# Reshaping a minibinder against 5-formyltetrahydrofolate cyclo-ligase

The surface this binder covered on a gammaproteobacterial 5-formyltetrahydrofolate cyclo-ligase included an arginine-rich helix, a cluster of hydrophobic side chains, and a loop and strand with accessible backbone. All structures and outcomes here were computed, and none was measured in the laboratory.

Target sequence: MTSRSQLRRQLRQARNQLTTAEQESAAHDLLKQLKDQAHAPLAELTPVSKVALYLTNDGEISPHAICQWLWQHNIFTYLPSIHGETLVFAHYHPDSQWQKNQFGIAEPIDTAPLSGDDMDLVLMPLVGFDLKGGRLGMGGGYYDKTFAKRSSRLIGLAHDCQQVDKLPIEDWDVPLDAIATPSLYLDISK

Starting binder, 93 residues: GGLPVDVEYDEKKGKATIDYSKAERGEDKPRIFLLKQLEEAFENMSPKDKKFALQFIDILKNSKSEEELKKKSDELFKKYPDGMKLLPLSNVQ

The binder made contact mainly through its first and third helices and its C-terminal loop.

## Trial 1: Gln84 and Gly90

The binder received glutamine in place of Met84, which rested on target Ile105, and glycine in place of Ser90, which grazed it. The pair was predicted to be advantageous and was kept. Gln84 still touched Ile105 and added hydrogen bonds to the target backbone at Gly104 and Ala106. These may have anchored the loop, though neither substitution was tested alone.

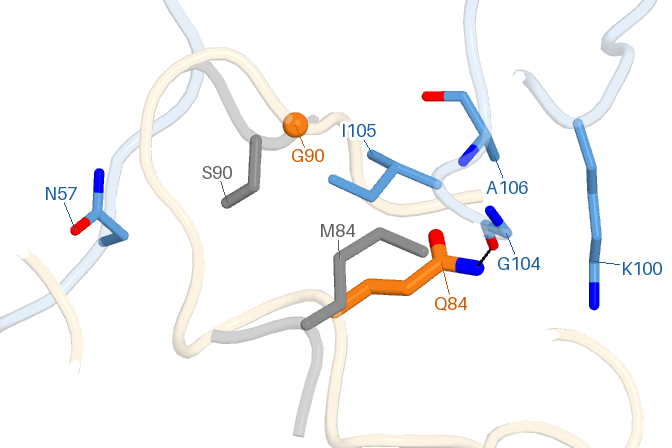
Gln84 and Gly90 near target Asn57, Gly104, Ile105 and Ala106, with old side chains gray, new ones orange and target residues blue. Here and below, any dashes link polar atoms that lie close in one sampled model; the description keeps to bonds found in a majority of the models.

## Trial 2: Glu86

Glutamate went in place of Leu86, a loop residue that only brushed target Asn57. It was expected to hurt and was dropped. The new carboxylate lay near target Asp58, suggesting repulsion between negative charges.

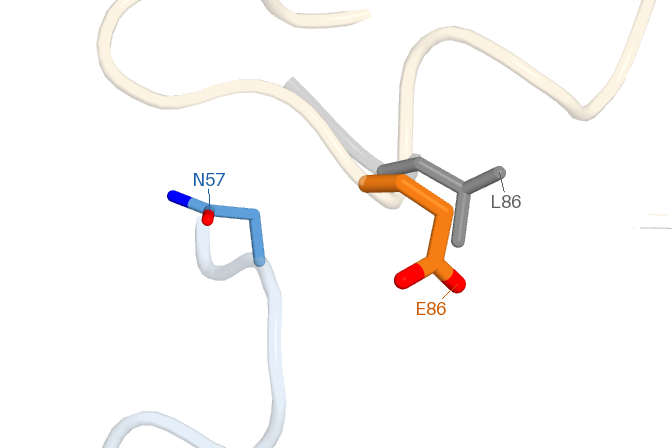
Glutamate in place of Leu86, beside target Asn57.

## Trial 3: Phe69, Asn84 and Leu88

This trial put phenylalanine in place of Leu69, asparagine in place of Gln84 and leucine in place of Pro88. Third-helix Leu69 touched target Gln102 and Phe103, Gln84 held the target backbone, and Pro88 grazed target Asn57 and Met138. The set was predicted to be severely damaging. No reliable binding arrangement emerged, so contacts could not identify the cause.

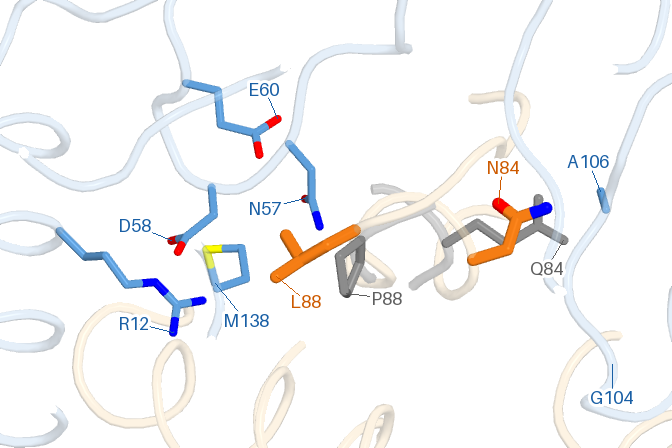
Leu88 and Asn84 with target Asn57, Gly104, Ala106 and Met138.

## Trial 4: Gln40, Met84 and His85

Glutamine went in place of first-helix Glu40, which formed salt bridges with target Arg8 and Arg12. The loop took methionine in place of backbone-bonding Gln84 and histidine in place of Lys85, which skimmed target Asp58. This was predicted to be strongly deleterious, and the binder could not be placed with confidence. Giving up salt bridges and hydrogen bonds together was a possible cause.

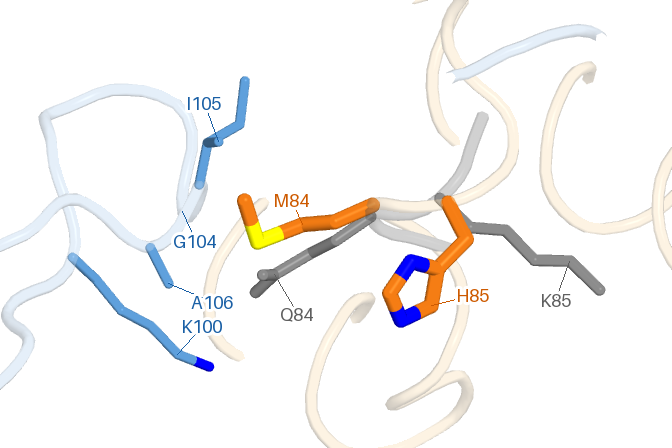
Met84 and His85 laid onto the earlier design's pose, near target Gly104, Ile105 and Ala106.

## Trial 5: Asn70 and Lys89

Asparagine went in place of third-helix Lys70, which touched target Gln102, and lysine in place of loop residue Leu89, nestled among target Pro80, Ile82, Leu87 and Met138. The pair was expected to hurt greatly and gave no dependable complex. Burying a charge among hydrophobic groups is costly, making Lys89 a likely but unproven culprit.

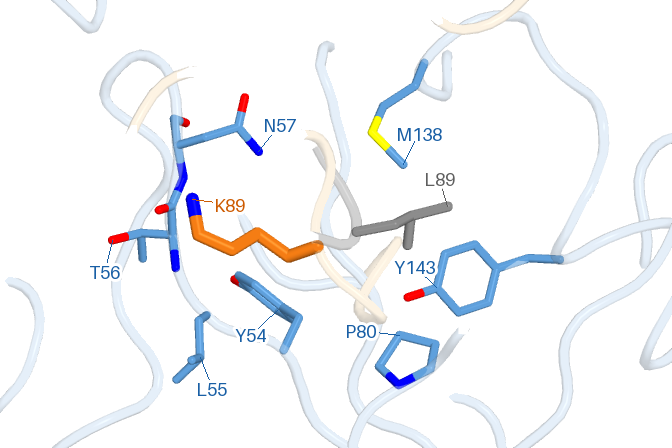
Lys89 laid onto the earlier design's pose, near target Pro80, Met138 and Tyr143.

## Trial 6: Phe89

Phenylalanine was tried in place of Leu89, within the same hydrophobic cluster. It was predicted to be beneficial and was carried forward. The ring kept leucine's partners and also reached target Tyr142 and Tyr143, probably filling the pocket more completely.

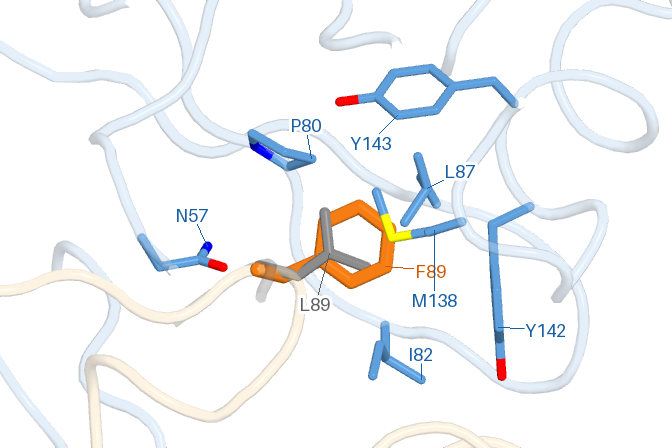
Phe89 among target Pro80, Ile82, Leu87, Met138, Tyr142 and Tyr143.

## Trial 7: Met84, Tyr91 and Arg93

The loop took methionine in place of Gln84, tyrosine in place of Asn91 and arginine in place of Gln93. Gln84 and Asn91 hydrogen-bonded to the target backbone, while Asn91 and Gln93 leaned on target Trp98. The combination was predicted to be highly damaging. Tyr91 kept similar neighbours, but Met84 lacked glutamine's hydrogen bonds and Arg93 found no lasting partner, either of which could have loosened the loop.

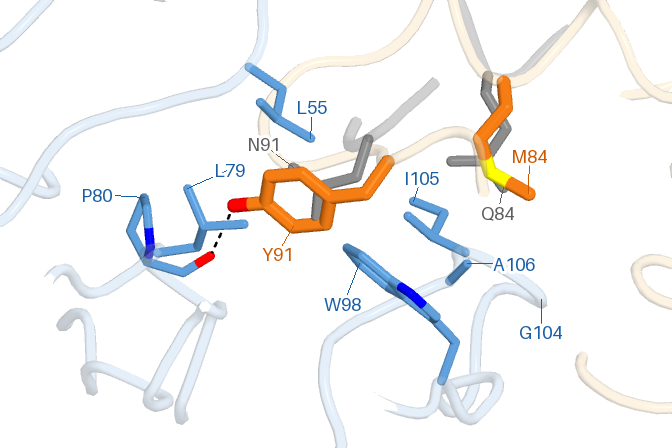
Tyr91 and Met84 near target Leu55, Trp98, Ile105 and Ala106.

## Trial 8: Arg40 and Arg69

Arginine went in place of both Glu40, the partner of target Arg8 and Arg12, and Leu69, which lay against target Gln102 and Phe103. This was expected to hurt badly. Arg40 brought positive charge beside those arginines, and Arg69 made only faint contact. Turning attraction into repulsion probably contributed.

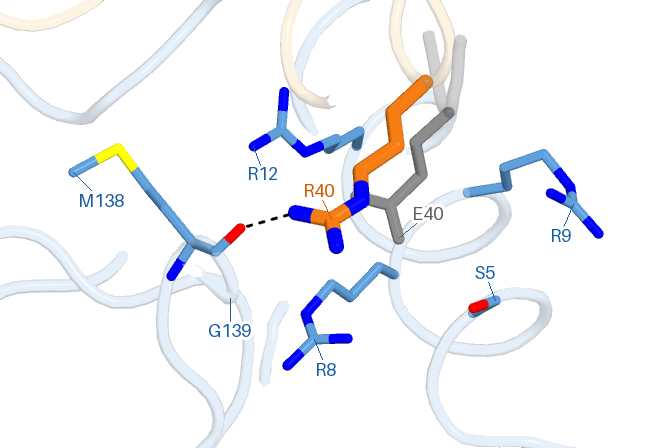
Arg40 facing target Ser5, Arg8, Arg9 and Arg12.

## Trial 9: Phe37

The first helix received phenylalanine in place of Gln37, which hydrogen-bonded to target Arg12 and the backbone of Met138. The substitution was predicted to be advantageous and joined the best design so far. Phe37 pressed against target Arg12, Asp58 and Met138, while its backbone bonded to Arg12. Broader packing apparently outweighed the lost side-chain hydrogen bonds.

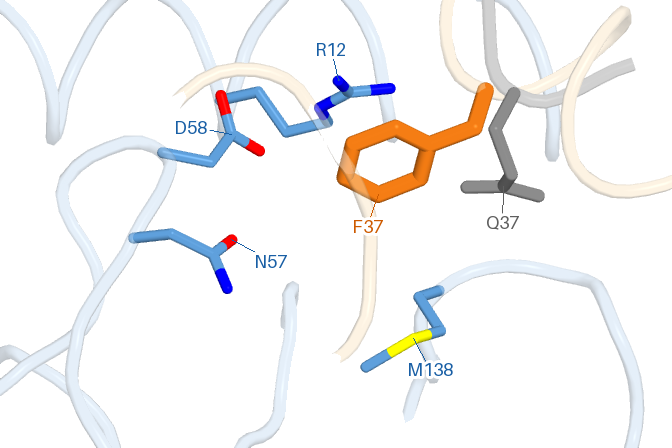
Phe37 beside target Arg12, Asp58 and Met138.

## Trial 10: Arg29

Arginine went in place of first-helix Lys29, which formed a salt bridge with target Glu85 near target Lys145. The exchange was predicted to be neutral and was not kept. Arg29 still touched Glu85, without the salt bridge, and remained near Lys145. The unchanged charge may explain the similar result.

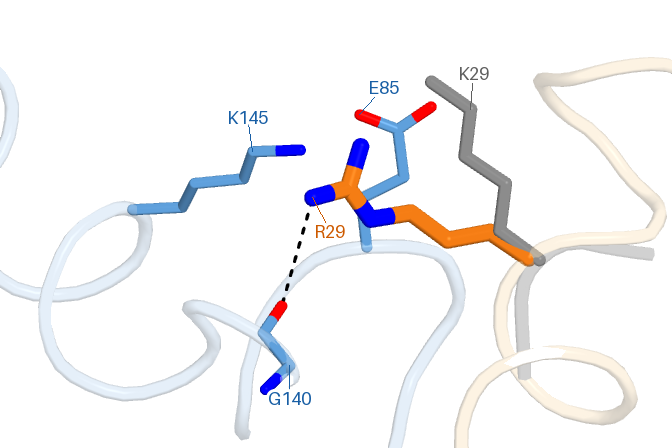
Arg29 with target Glu85, Gly140 and Lys145.

## Trial 11: Gln37, Met69 and Tyr91

This trial put glutamine in place of Phe37, methionine in place of Leu69 and tyrosine in place of Asn91, whose target partners included Arg12, Phe103 and Ala106, respectively. It was predicted to be deleterious. Met69 kept leucine's contacts, Tyr91 shifted its hydrogen bond from target Ala106 to Pro80, and Gln37 packed less widely. Reversing trial 9 plausibly explained part of the loss.

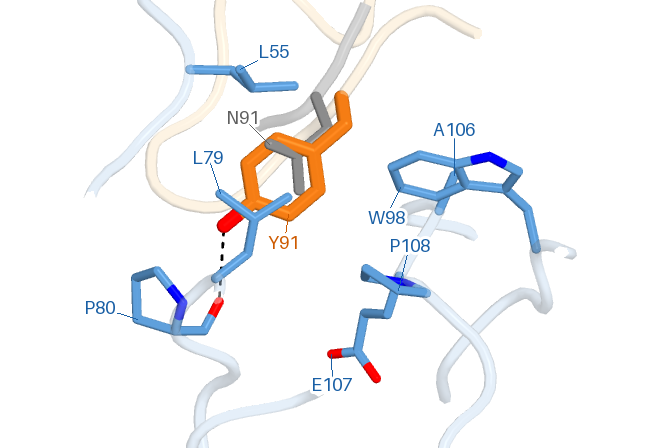
Tyr91 among target Leu55, Leu79, Pro80, Trp98 and Pro108.

## Trial 12: Tyr29, Leu31 and Ile89

Tyrosine went in place of Lys29, the partner of target Glu85; leucine in place of Arg31, which grazed target Phe103; and isoleucine in place of pocket-filling Phe89. Together they were predicted to be very damaging. Tyr29 and Leu31 gained contacts, but the Glu85 salt bridge disappeared and Ile89 fell short of target Tyr143. Poorer pocket filling may have mattered more than the additions.

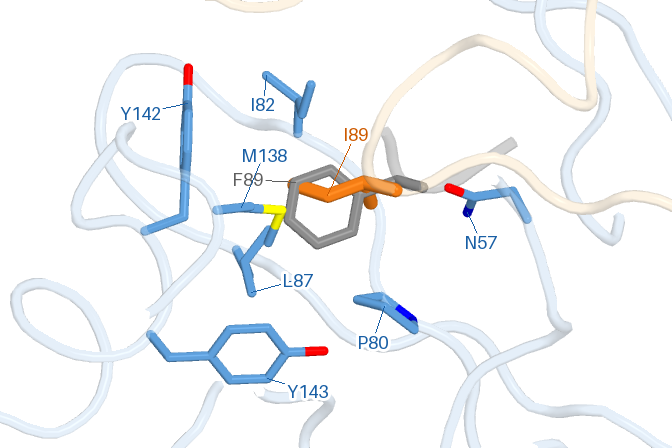
Ile89 among target Pro80, Ile82, Met138, Tyr142 and Tyr143.

## Trial 13: Arg29, Phe60 and Leu70

The binder took arginine in place of Lys29, phenylalanine in place of Leu60 and leucine in place of Lys70. Lys29 paired with target Glu85, second-helix Leu60 touched target Phe103, and Lys70 bonded to the backbone of target Lys100. The set was expected to help, and all three were retained.

Arg29 formed a salt bridge with Glu85, now clear of target Lys145, while Phe60 met Phe103 and Leu70 hardly reached the target. Binder Asp74 gained a salt bridge with Lys100. Aromatic packing or better charge pairing could have been responsible, although Arg29 alone had been neutral.

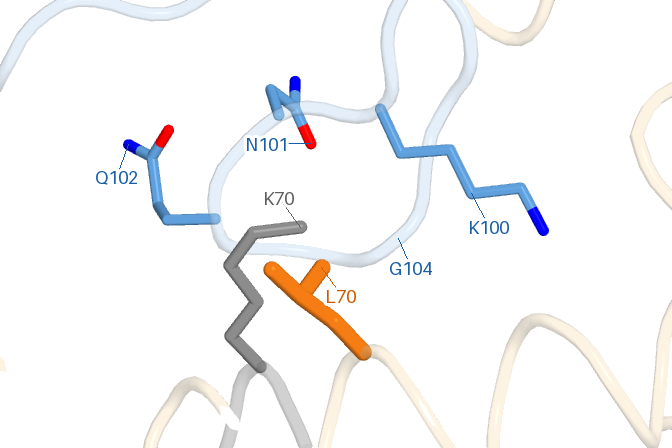
Leu70 near target Lys100, Asn101, Gln102 and Gly104.

## Trial 14: Asp66

Aspartate went in place of third-helix Glu66, which touched target Gln102. It was predicted to be tolerated, without gain, and was not adopted. The shorter side chain made no persistent contact, suggesting that this interaction mattered little.

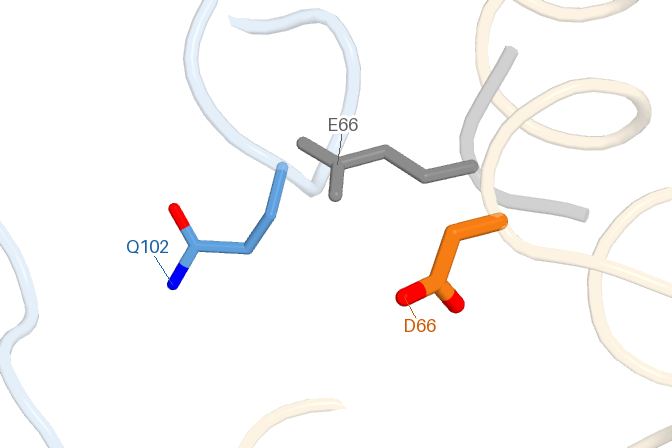
Aspartate in place of Glu66, with target Gln102.

## Trial 15: Met30, Met69 and Met84

Methionine went in place of Pro30 and Leu69, both against target Phe103, and in place of backbone-bonding Gln84. The result was predicted to be deleterious. Met30 additionally reached target Ile82 and Tyr142, but Met69 left Phe103 and Met84 lost the hydrogen bonds. Those losses may have outweighed the extra packing.

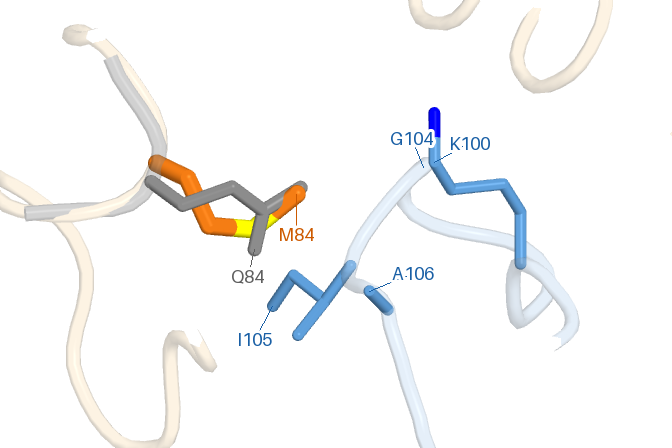
Met84 beside target Lys100, Gly104, Ile105 and Ala106.

## Trial 16: Trp37 and Leu40

The first helix took tryptophan in place of Phe37, which lay against target Arg12, and leucine in place of Glu40, which paired with target Arg8 and Arg12. This was expected to hurt. Trp37 preserved phenylalanine's contacts, whereas Leu40 could not form salt bridges, making the missing charge the likelier cause.

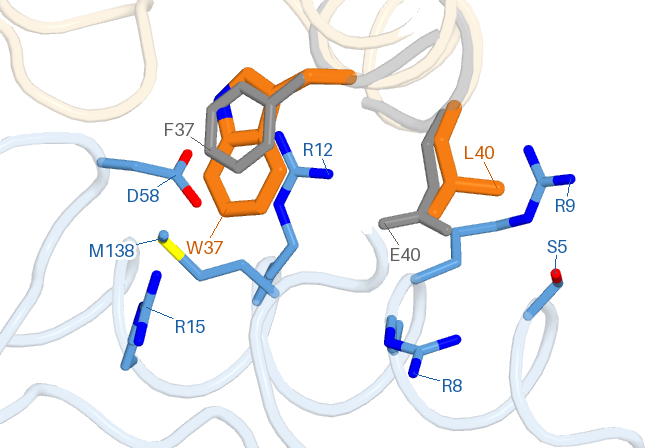
Leu40 and Trp37 near target Arg8, Arg9, Arg12, Asp58 and Met138.

## Trial 17: Ser40

Serine alone went in place of the salt-bridging Glu40. It was predicted to be damaging. Ser40 touched target Arg9 and hydrogen-bonded to Arg12, but a small neutral group apparently could not replace a carboxylate engaging two arginines.

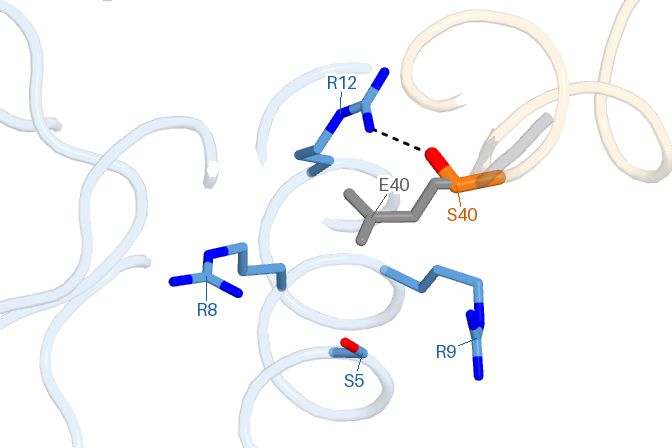
Ser40 facing target Ser5, Arg8, Arg9 and Arg12.

## Trial 18: Met37

Methionine went in place of Phe37, which contacted target Arg12, Asp58 and Met138. The substitution was predicted to be deleterious. Met37 kept Arg12 and Met138 but lost Asp58, suggesting that a broad ring suited this site better than a flexible hydrophobic chain.

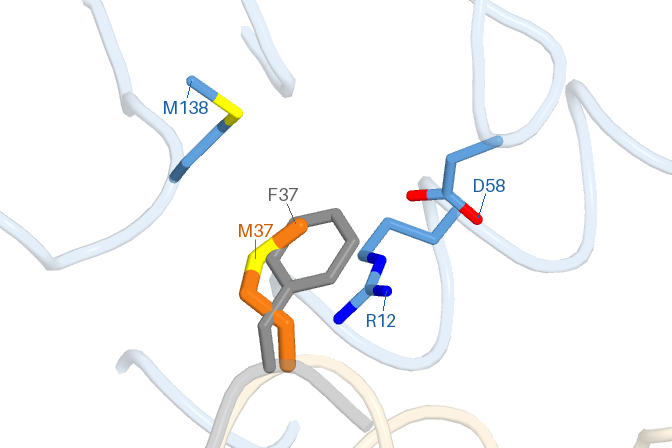
Met37 with target Arg12, Asp58 and Met138.

## The resulting design

The best design overall came from trial 13. It carried Arg29, Phe37, Phe60, Leu70, Gln84, Phe89 and Gly90, which together were predicted to be highly advantageous over the start, with a confidently modelled interface.

Final sequence: GGLPVDVEYDEKKGKATIDYSKAERGEDRPRIFLLKFLEEAFENMSPKDKKFALQFIDIFKNSKSEEELLKKSDELFKKYPDGQKLLPFGNVQ

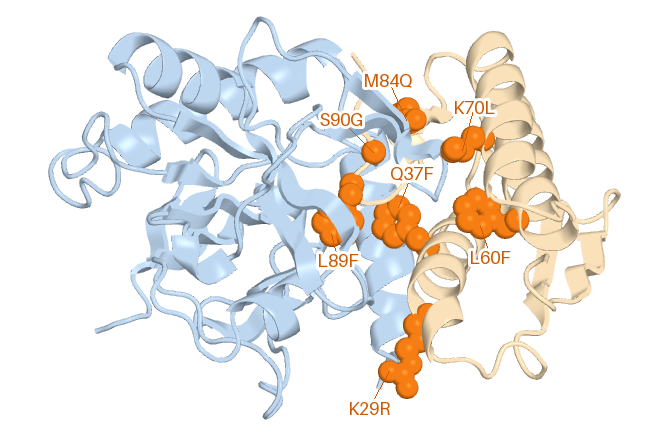
The final complex, with the target pale blue, the binder pale orange and side chains that differ from the start as orange spheres.

## What this target wants from a binder

The predictions most clearly favored three binder residues, each supported by a single substitution: phenylalanine at 89 to fill the hydrophobic pocket out to target Tyr143, phenylalanine at 37 against target Arg12, Asp58 and Met138, and glutamate at 40 to pair with target Arg8 and Arg12. Less directly, combined substitutions favored glutamine at 84 to hydrogen-bond to the target backbone, and hydrophobic side chains at 60 and 69 around target Phe103.

The predictions disfavored negative charge at binder position 86, beside target Asp58, and every tested replacement of Glu40. Positive charge at 40 or 89 also fared poorly, though only combinations tested it. Extra contacts were no guarantee of improvement when the same design gave up pocket filling, salt bridges or hydrogen bonds to the target backbone.